User: The target is the (S)-ureidoglycine aminohydrolase cupin domain-containing protein from Micrococcales.

Target sequence: MTQMTTTAPQARVLRNVENASLAQLVLKPTAVNGTEPSDAVDNVATMDASKIDLGFWACSPGVFKTARTGVNEIILVLQGSGTLVSDQGERVDHSVGDLVLIPDGWSGFWEIHEHFKKHYVTVAV

Starting minibinder: MLTEEEIKEALQYIVRYFRDGDYRGQRKIKKLIKNFKENKEIYNELVEKLLKIIEEEKDPKKMQEKALKLLEKVAKKLGIKL

Predicted starting complex, target first:
């Protein structure tokens, strides 16, 4: 009779993640001329065979082109404010304490009005 | 050691970062840096050169163009279709 050993799945605690350093911001290559939005990302965990990513993102004021391809994104705004401006001209303002839902296929510009931080979860479609 | 398919996926996300502003490409760059012992060719041919472009190029359009040109060149050397 074959003896089996298994490793049970473990709950994880990611401690002090809102204190993670996002200090080394880098100019976004899709920045709109005349603005200097710079960002950093800290993807702190993955789940479900990397279908789920989660972490933190920060960005300095400015405007940049962005899109979501192959993921839905759920955002909690931790600091600052911004506006998502779709390719169709729809504007969605958001600030500290807001949840922002960006669906797969969304494309447009992100206006960052003041130093911005978010917690994000992306789920592969 | 990163597989060929993991390298391809990383390159695709890095292209999206420079072309479409998809910040997930920054994560892929960080992953390649973290694993540089396993992928010294990728580190020397891509990561180090990308970091220089990002650090030195102050014009986002020129940064984008230089980075995408480098990514295309590296993909061809590795036989990876982007």

Reply: Every structure and every effect on binding here is a computed prediction, not a measurement.

User: The first trial pairs Gly21Tyr with Met63Val. The binder's loop residue Gly21 makes a backbone hydrogen bond to target Thr66, and its Met63, in helix 4, rests on target Leu27 and Pro29. Does the pair strengthen the predicted hold?

Reply: No, predicted binding gets weaker, so the starting design remains the template, the best design so far. The variant has no reliable placement on the target, and the two effects cannot be separated.

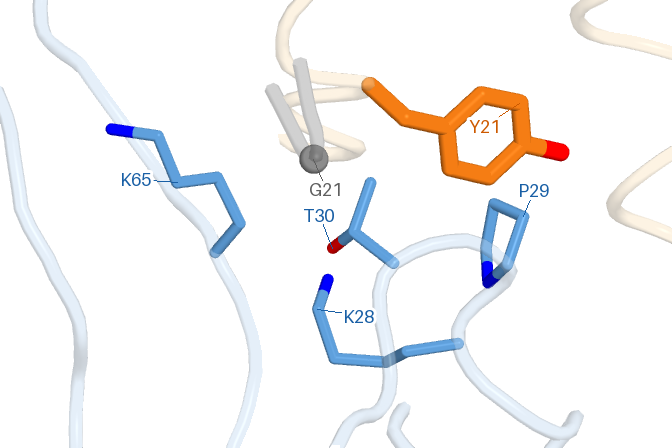
Gly21Tyr near target Lys28, Pro29, Thr30 and Lys65, with the old side chain gray, the new one orange and target residues blue. In every panel, a dashed line is a polar contact in that particular model; the discussion ignores those that don't recur across predictions.

User: Is Phe18Ile with Gly21Asn a neutral change? Binder Phe18, in helix 1, lies against target Pro29.

Reply: No, it is predicted to be very detrimental. The binding arrangement becomes uncertain, and either substitution could be responsible.

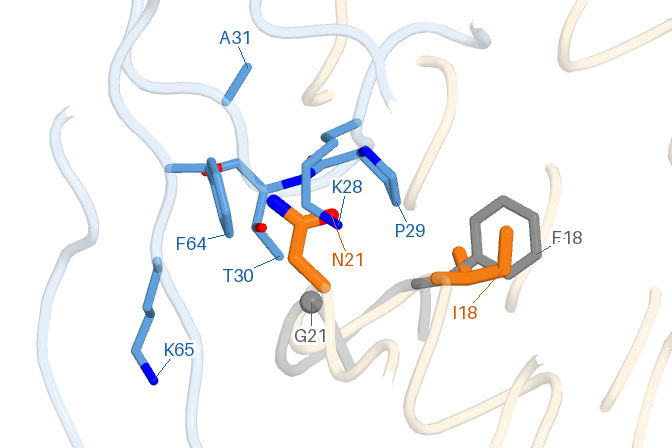
Phe18Ile and Gly21Asn overlaid on the template's pose, near target Pro29, Thr30 and Lys65.

User: Would Gly21Asn alone, at the backbone link to target Thr66, help or hurt?

Reply: It hurts predicted binding badly, even with binder Phe18 intact. No dependable contacts emerge, but the loop may need glycine's small size or its unusual backbone angles.

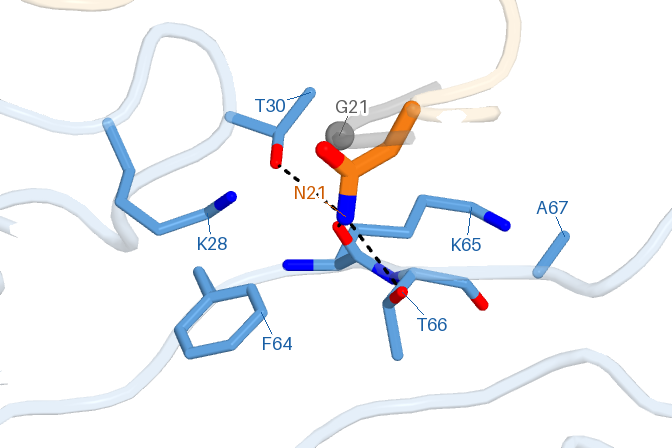
Gly21Asn beside target Lys65, Thr66 and Ala67.

User: Tell me whether Phe18Pro, replacing the aromatic ring on target Pro29, improves predicted affinity.

Reply: No, predicted affinity drops sharply. The complex is unresolved, though proline plausibly both sacrifices packing and distorts helix 1.

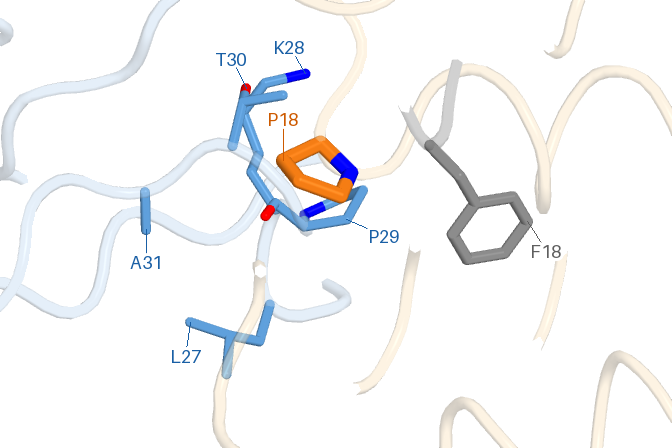
Phe18Pro overlaid on the template's pose, near target Leu27, Lys28 and Pro29.

User: Does Phe18Trp, a larger aromatic at the same contact, strengthen the hold?

Reply: No, modelled binding gets weaker, with no trustworthy pose. The loss is smaller than with proline, perhaps because tryptophan preserves the helix while fitting less well than phenylalanine.

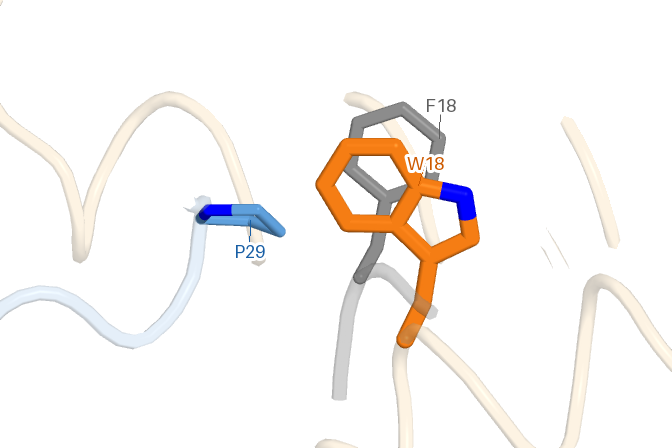
Phe18Trp beside target Pro29.

User: Back at the glycine bonded to target Thr66, is Gly21Gln neutral?

Reply: No, it is strongly detrimental in the prediction, and the binder's position is unclear. A longer amide fares like asparagine, suggesting that having a side chain here is itself the problem.

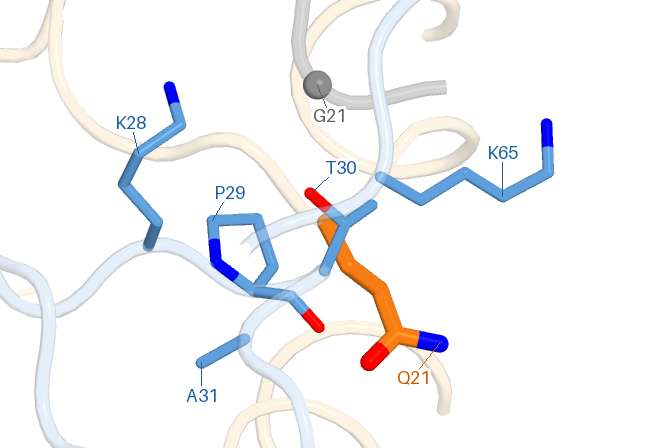
Gly21Gln overlaid on the template's pose, near target Pro29, Thr30 and Lys65.

User: Binder Lys30, in helix 2, hydrogen-bonds to the backbone of target Val41. Would Lys30Thr help or hurt?

Reply: Neither, really: predicted binding is about the same, and the template keeps lysine. Threonine makes no persistent target contact, so that hydrogen bond probably contributes little.

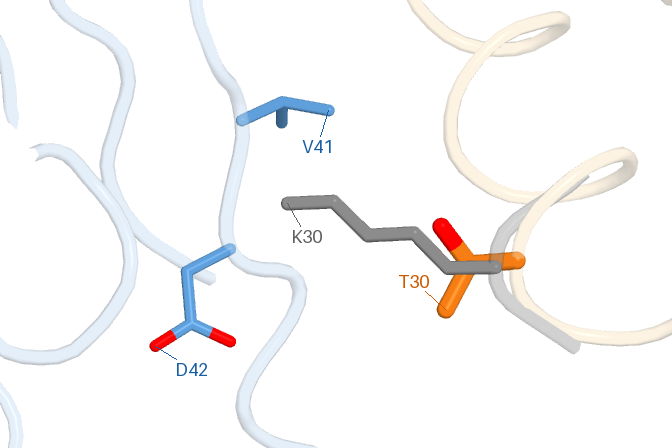
Lys30Thr near target Val41 and Asp42.

User: Binder Lys58 sits in a loop and only grazes target Leu27. Tell me whether Lys58Trp improves predicted affinity.

Reply: No, computed affinity drops. The variant's placement is too uncertain for contacts to explain why.

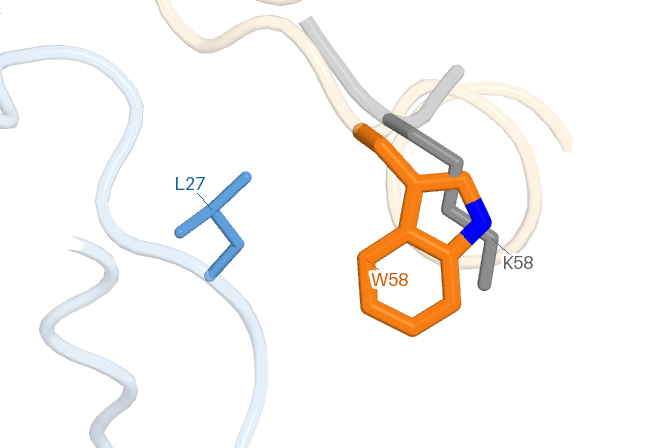
Lys58Trp near target Leu27.

User: Binder Tyr17, in helix 1, also leans on target Pro29. Does Tyr17Asp strengthen the hold?

Reply: No, predicted binding gets much weaker, and no convincing complex forms. Aromatic rings pack well against proline, and a small, charged aspartate probably cannot replace that surface.

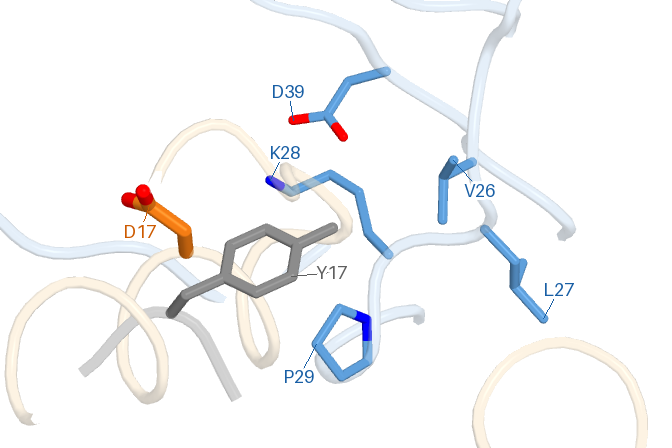
Tyr17Asp overlaid on the template's pose, near target Leu27, Lys28 and Pro29.

User: Is Gln26Glu with Met63Lys neutral? Binder Gln26, in helix 2, hydrogen-bonds to target Asp39 and the backbones of Asp39 and Val41, and packs against Val41. Binder Met63 covers target Leu27 and Pro29.

Reply: No, the pair is predicted to be highly detrimental, leaving no credible pose. Glutamate may repel target Asp39, and lysine may put charge on a nonpolar patch, but neither effect is isolated.

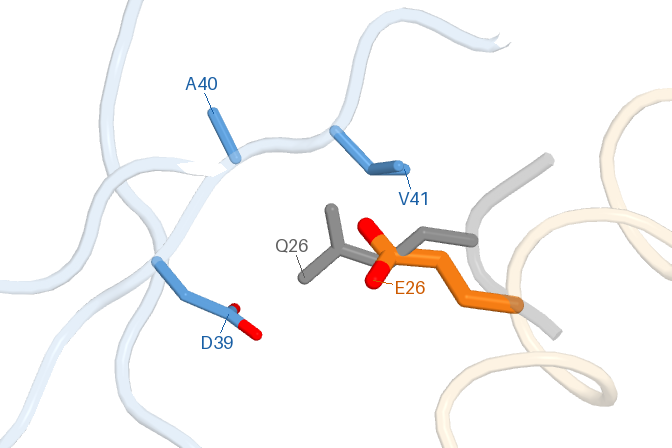
Gln26Glu beside target Asp39, Ala40 and Val41.

User: Binder Tyr23, in helix 2, nestles against target Val41, Trp57, Glu73, Lys118 and Tyr120, hydrogen-bonding to Glu73 and Lys118. Would Tyr23Asp help or hurt?

Reply: It helps predicted binding greatly, and this variant becomes the template. Asp23 forms a salt bridge with target Lys28 and a hydrogen bond to target Trp57, although it approaches the like-charged target Asp39. Binder Gln26 loses its bond to the target's Val41 backbone. A short polar residue may let helix 2 seat better, despite tyrosine's many contacts.

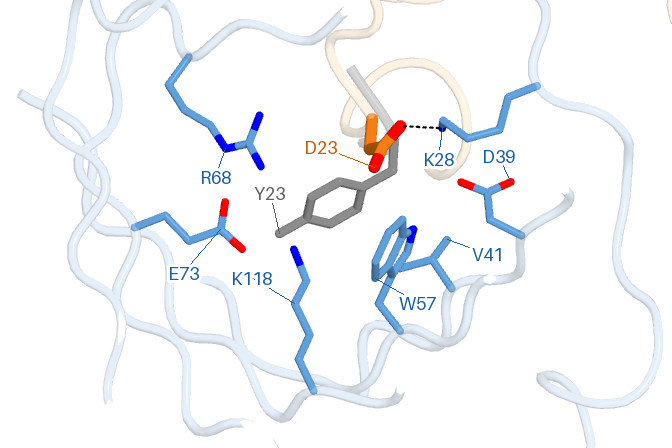
Tyr23Asp among target Lys28, Asp39, Trp57, Glu73 and Lys118.

User: Binder Leu51, in helix 3, has no lasting target contact. Tell me whether Leu51Glu improves predicted affinity.

Reply: No, predicted affinity falls steeply. Glutamate also makes no lasting contact, while binder Arg27 shifts its packing from target Asp53 to Tyr120. That hardly explains the loss; the new charge may disturb the binder's own core.

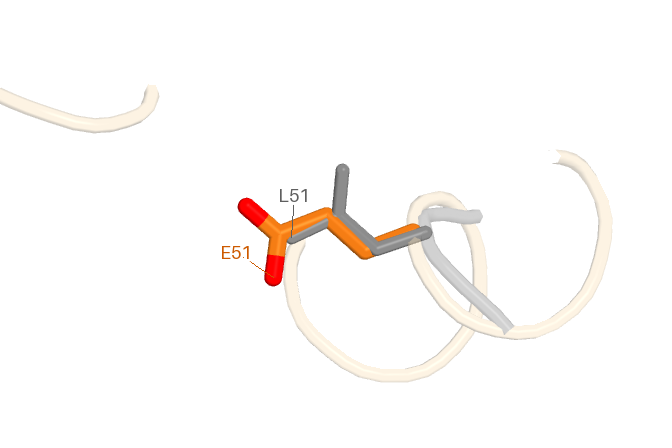
Leu51Glu, with no target residue close enough to draw.

User: Binder Asp20, in helix 1, brushes target Thr30, Lys65, Thr66 and Ala67. Does Asp20Thr strengthen the hold?

Reply: No, modelled binding gets weaker. Threonine brushes the same residues, and binder Arg27 gains packing against target Tyr120. Losing a negative charge near target Lys65 may be the cost.

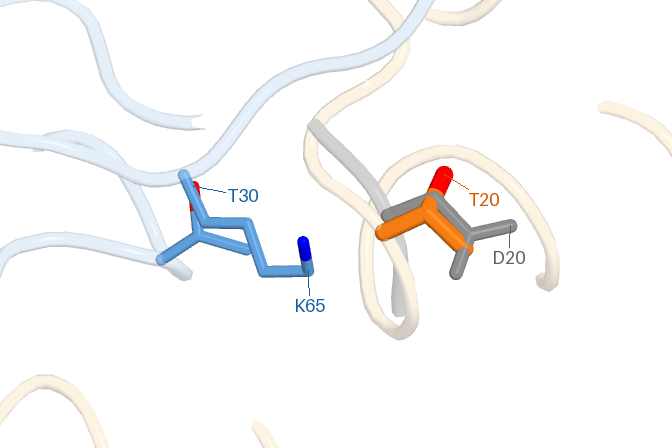
Asp20Thr near target Thr30 and Lys65.

User: Is Lys58Thr, at the loop position skimming target Leu27, neutral?

Reply: No, it is predicted to be detrimental. Threonine lightly touches target Leu27 and Glu36. Binder Asp22 gains packing on target Ala67, binder Arg27 shifts from target Asp53 to Tyr120, and binder Arg24 loses its bond to the target's Thr69 backbone. These scattered changes do not clearly explain why lysine beats both threonine and tryptophan.

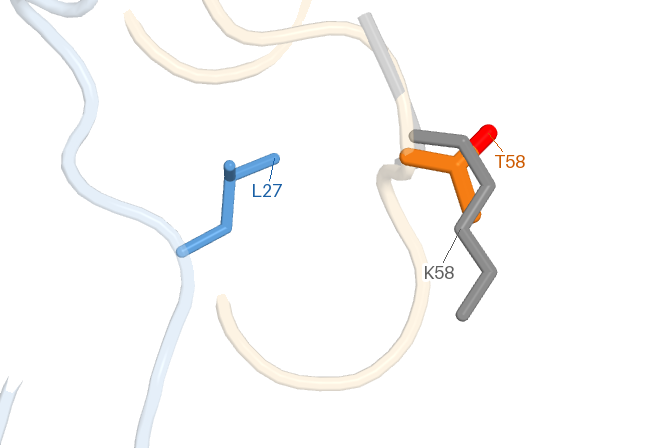
Lys58Thr near target Leu27.

User: Would Tyr43Lys with Pro60Ala help or hurt? The binder's loop residue Tyr43 has no stable target contact, while its Pro60, in helix 4, sits against target Leu27, Pro29 and Ala31.

Reply: They help in the prediction, and both enter the template. Lys43 makes no stable contact, and Ala60 retains target Leu27 and Pro29. Binder Gln64 now reaches target Pro29, while binder Arg27 trades packing on target Asp53 for Tyr120 and hydrogen-bonds to target Thr122. Helix 4 may settle better, but neither substitution can take sole credit.

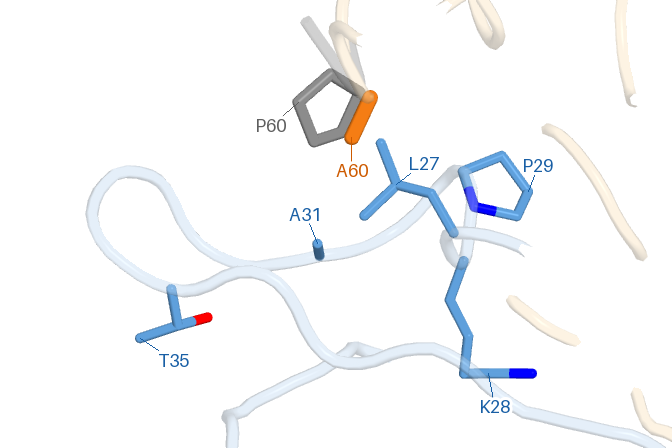
Pro60Ala beside target Leu27, Pro29 and Ala31.

User: Tell me whether Arg19Thr with Arg27Thr improves predicted affinity. Binder Arg19, in helix 1, skims target Thr30 and Lys65. Binder Arg27, in helix 2, lies across target Val41, Asn43 and Tyr120, with a salt bridge to Asp53 and a hydrogen bond to Thr122.

Reply: No, computed affinity drops. Thr19 keeps the light contacts, but Thr27 reaches only target Asn43. Binder Asp22 loses its hydrogen bonds to target Thr69, and binder Gln64 leaves target Pro29. Losing Arg27's reach and charge is a plausible cause, though Arg19Thr may contribute.

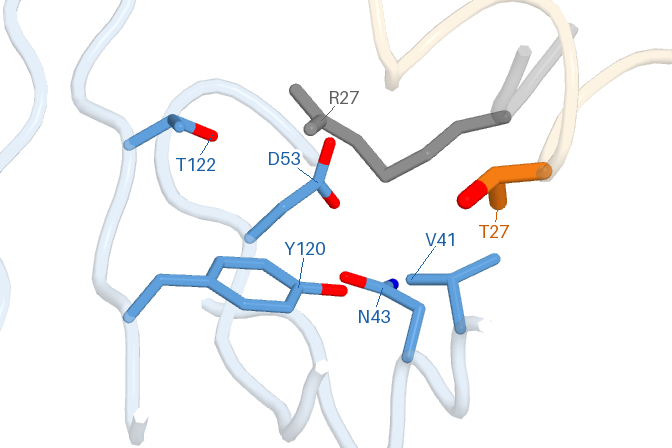
Arg27Thr among target Val41, Asn43, Asp53, Tyr120 and Thr122.

User: Binder Ile54, in helix 3, contacts target Val26. Does Ile54Met strengthen the hold?

Reply: No, predicted binding stays roughly where it was, and the template keeps isoleucine. Methionine makes the same contact, so either nonpolar side chain seems adequate.

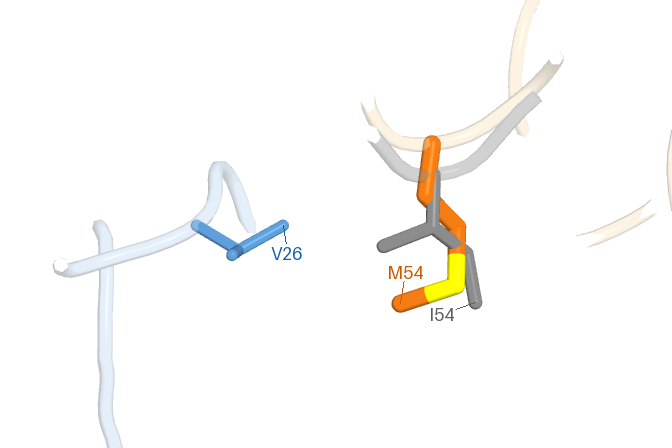
Ile54Met beside target Val26.

User: Is Gln26Asn neutral? Binder Gln26 currently hydrogen-bonds to target Asp39 and rests on target Val41.

Reply: No, it is predicted to be beneficial and joins the template. Asn26 keeps the hydrogen bond but gives up the packing. Binder Lys30 exchanges its bond to the target's Val41 backbone for a salt bridge with target Asp39, while nearing the like-charged target Lys28. Binder Arg24 leaves target Val71 and bonds to the target's Gly70 backbone, and binder Asp20 loses a salt bridge with target Lys65. The shorter amide may let its neighbours fit better overall.

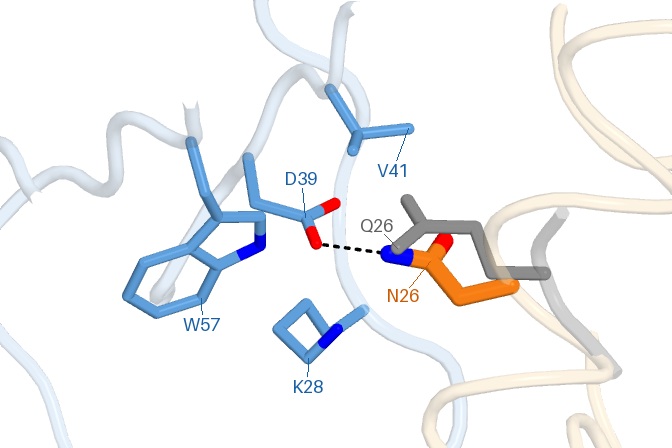
Gln26Asn among target Lys28, Asp39, Val41 and Trp57.

User: Binder Gly21 now makes backbone hydrogen bonds with both target Thr66 and Ala67. Would Gly21Gln help or hurt on this template?

Reply: It again hurts predicted binding severely, with no reliable arrangement. The loop apparently still needs glycine.

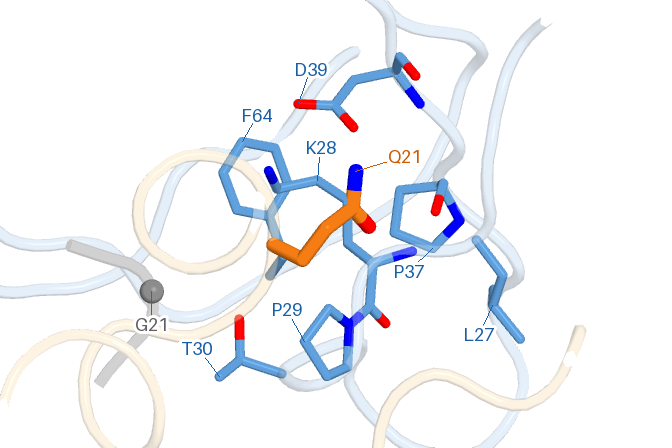
Gly21Gln overlaid on the template's pose, near target Lys28, Pro29 and Phe64.

User: Which design is best overall?

Reply: The one carrying Tyr23Asp, Gln26Asn, Tyr43Lys and Pro60Ala. It is predicted to bind far better than the start, with a confidently modelled interface.

Final sequence: MLTEEEIKEALQYIVRYFRDGDDRGNRKIKKLIKNFKENKEIKNELVEKLLKIIEEEKDAKKMQEKALKLLEKVAKKLGIKL

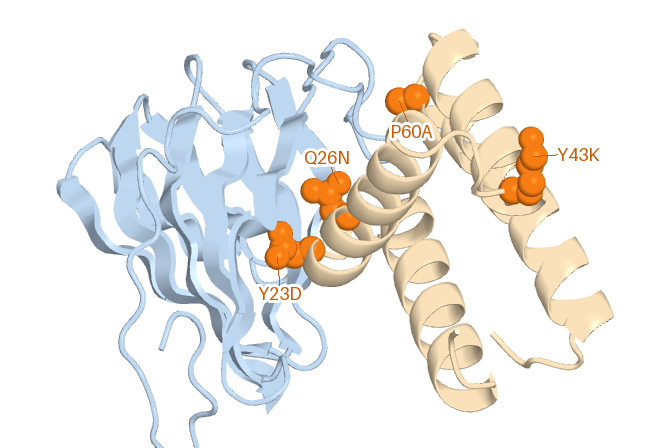
The final complex, with the target pale blue, the binder pale orange and side chains that differ from the start as orange spheres.

User: What does this target want from a binder?

Reply: The predictions favor nonpolar cover for target Leu27 and Pro29. Binder Ala60 and Met63 touch both, while the aromatic Tyr17 and Phe18, joined by Gln64, meet Pro29.

They also favor close hydrogen bonding along target Thr66 to Gly70, through binder Gly21, Asp22, Asp23 and Arg24, with binder Tyr13 and Arg16 against target Thr69. Aspartate is much preferred to tyrosine at binder position 23, although its partners vary: in the final design it pairs backbones with target Ala67, packs against target Arg68 and lies near the like-charged target Glu73.

Further along helix 2, they favor a short amide at position 26 facing target Asp39, and probably a long, positive Arg27 reaching target Asp53, Tyr120 and Thr122. Binder positions 30 and 54 tolerate the substitutions tried.

The predictions argue against a side chain at binder position 21, aspartate at 17, proline or tryptophan at 18, and glutamate at 51. They also favor keeping binder Asp20 and Lys58, however light their contacts appear.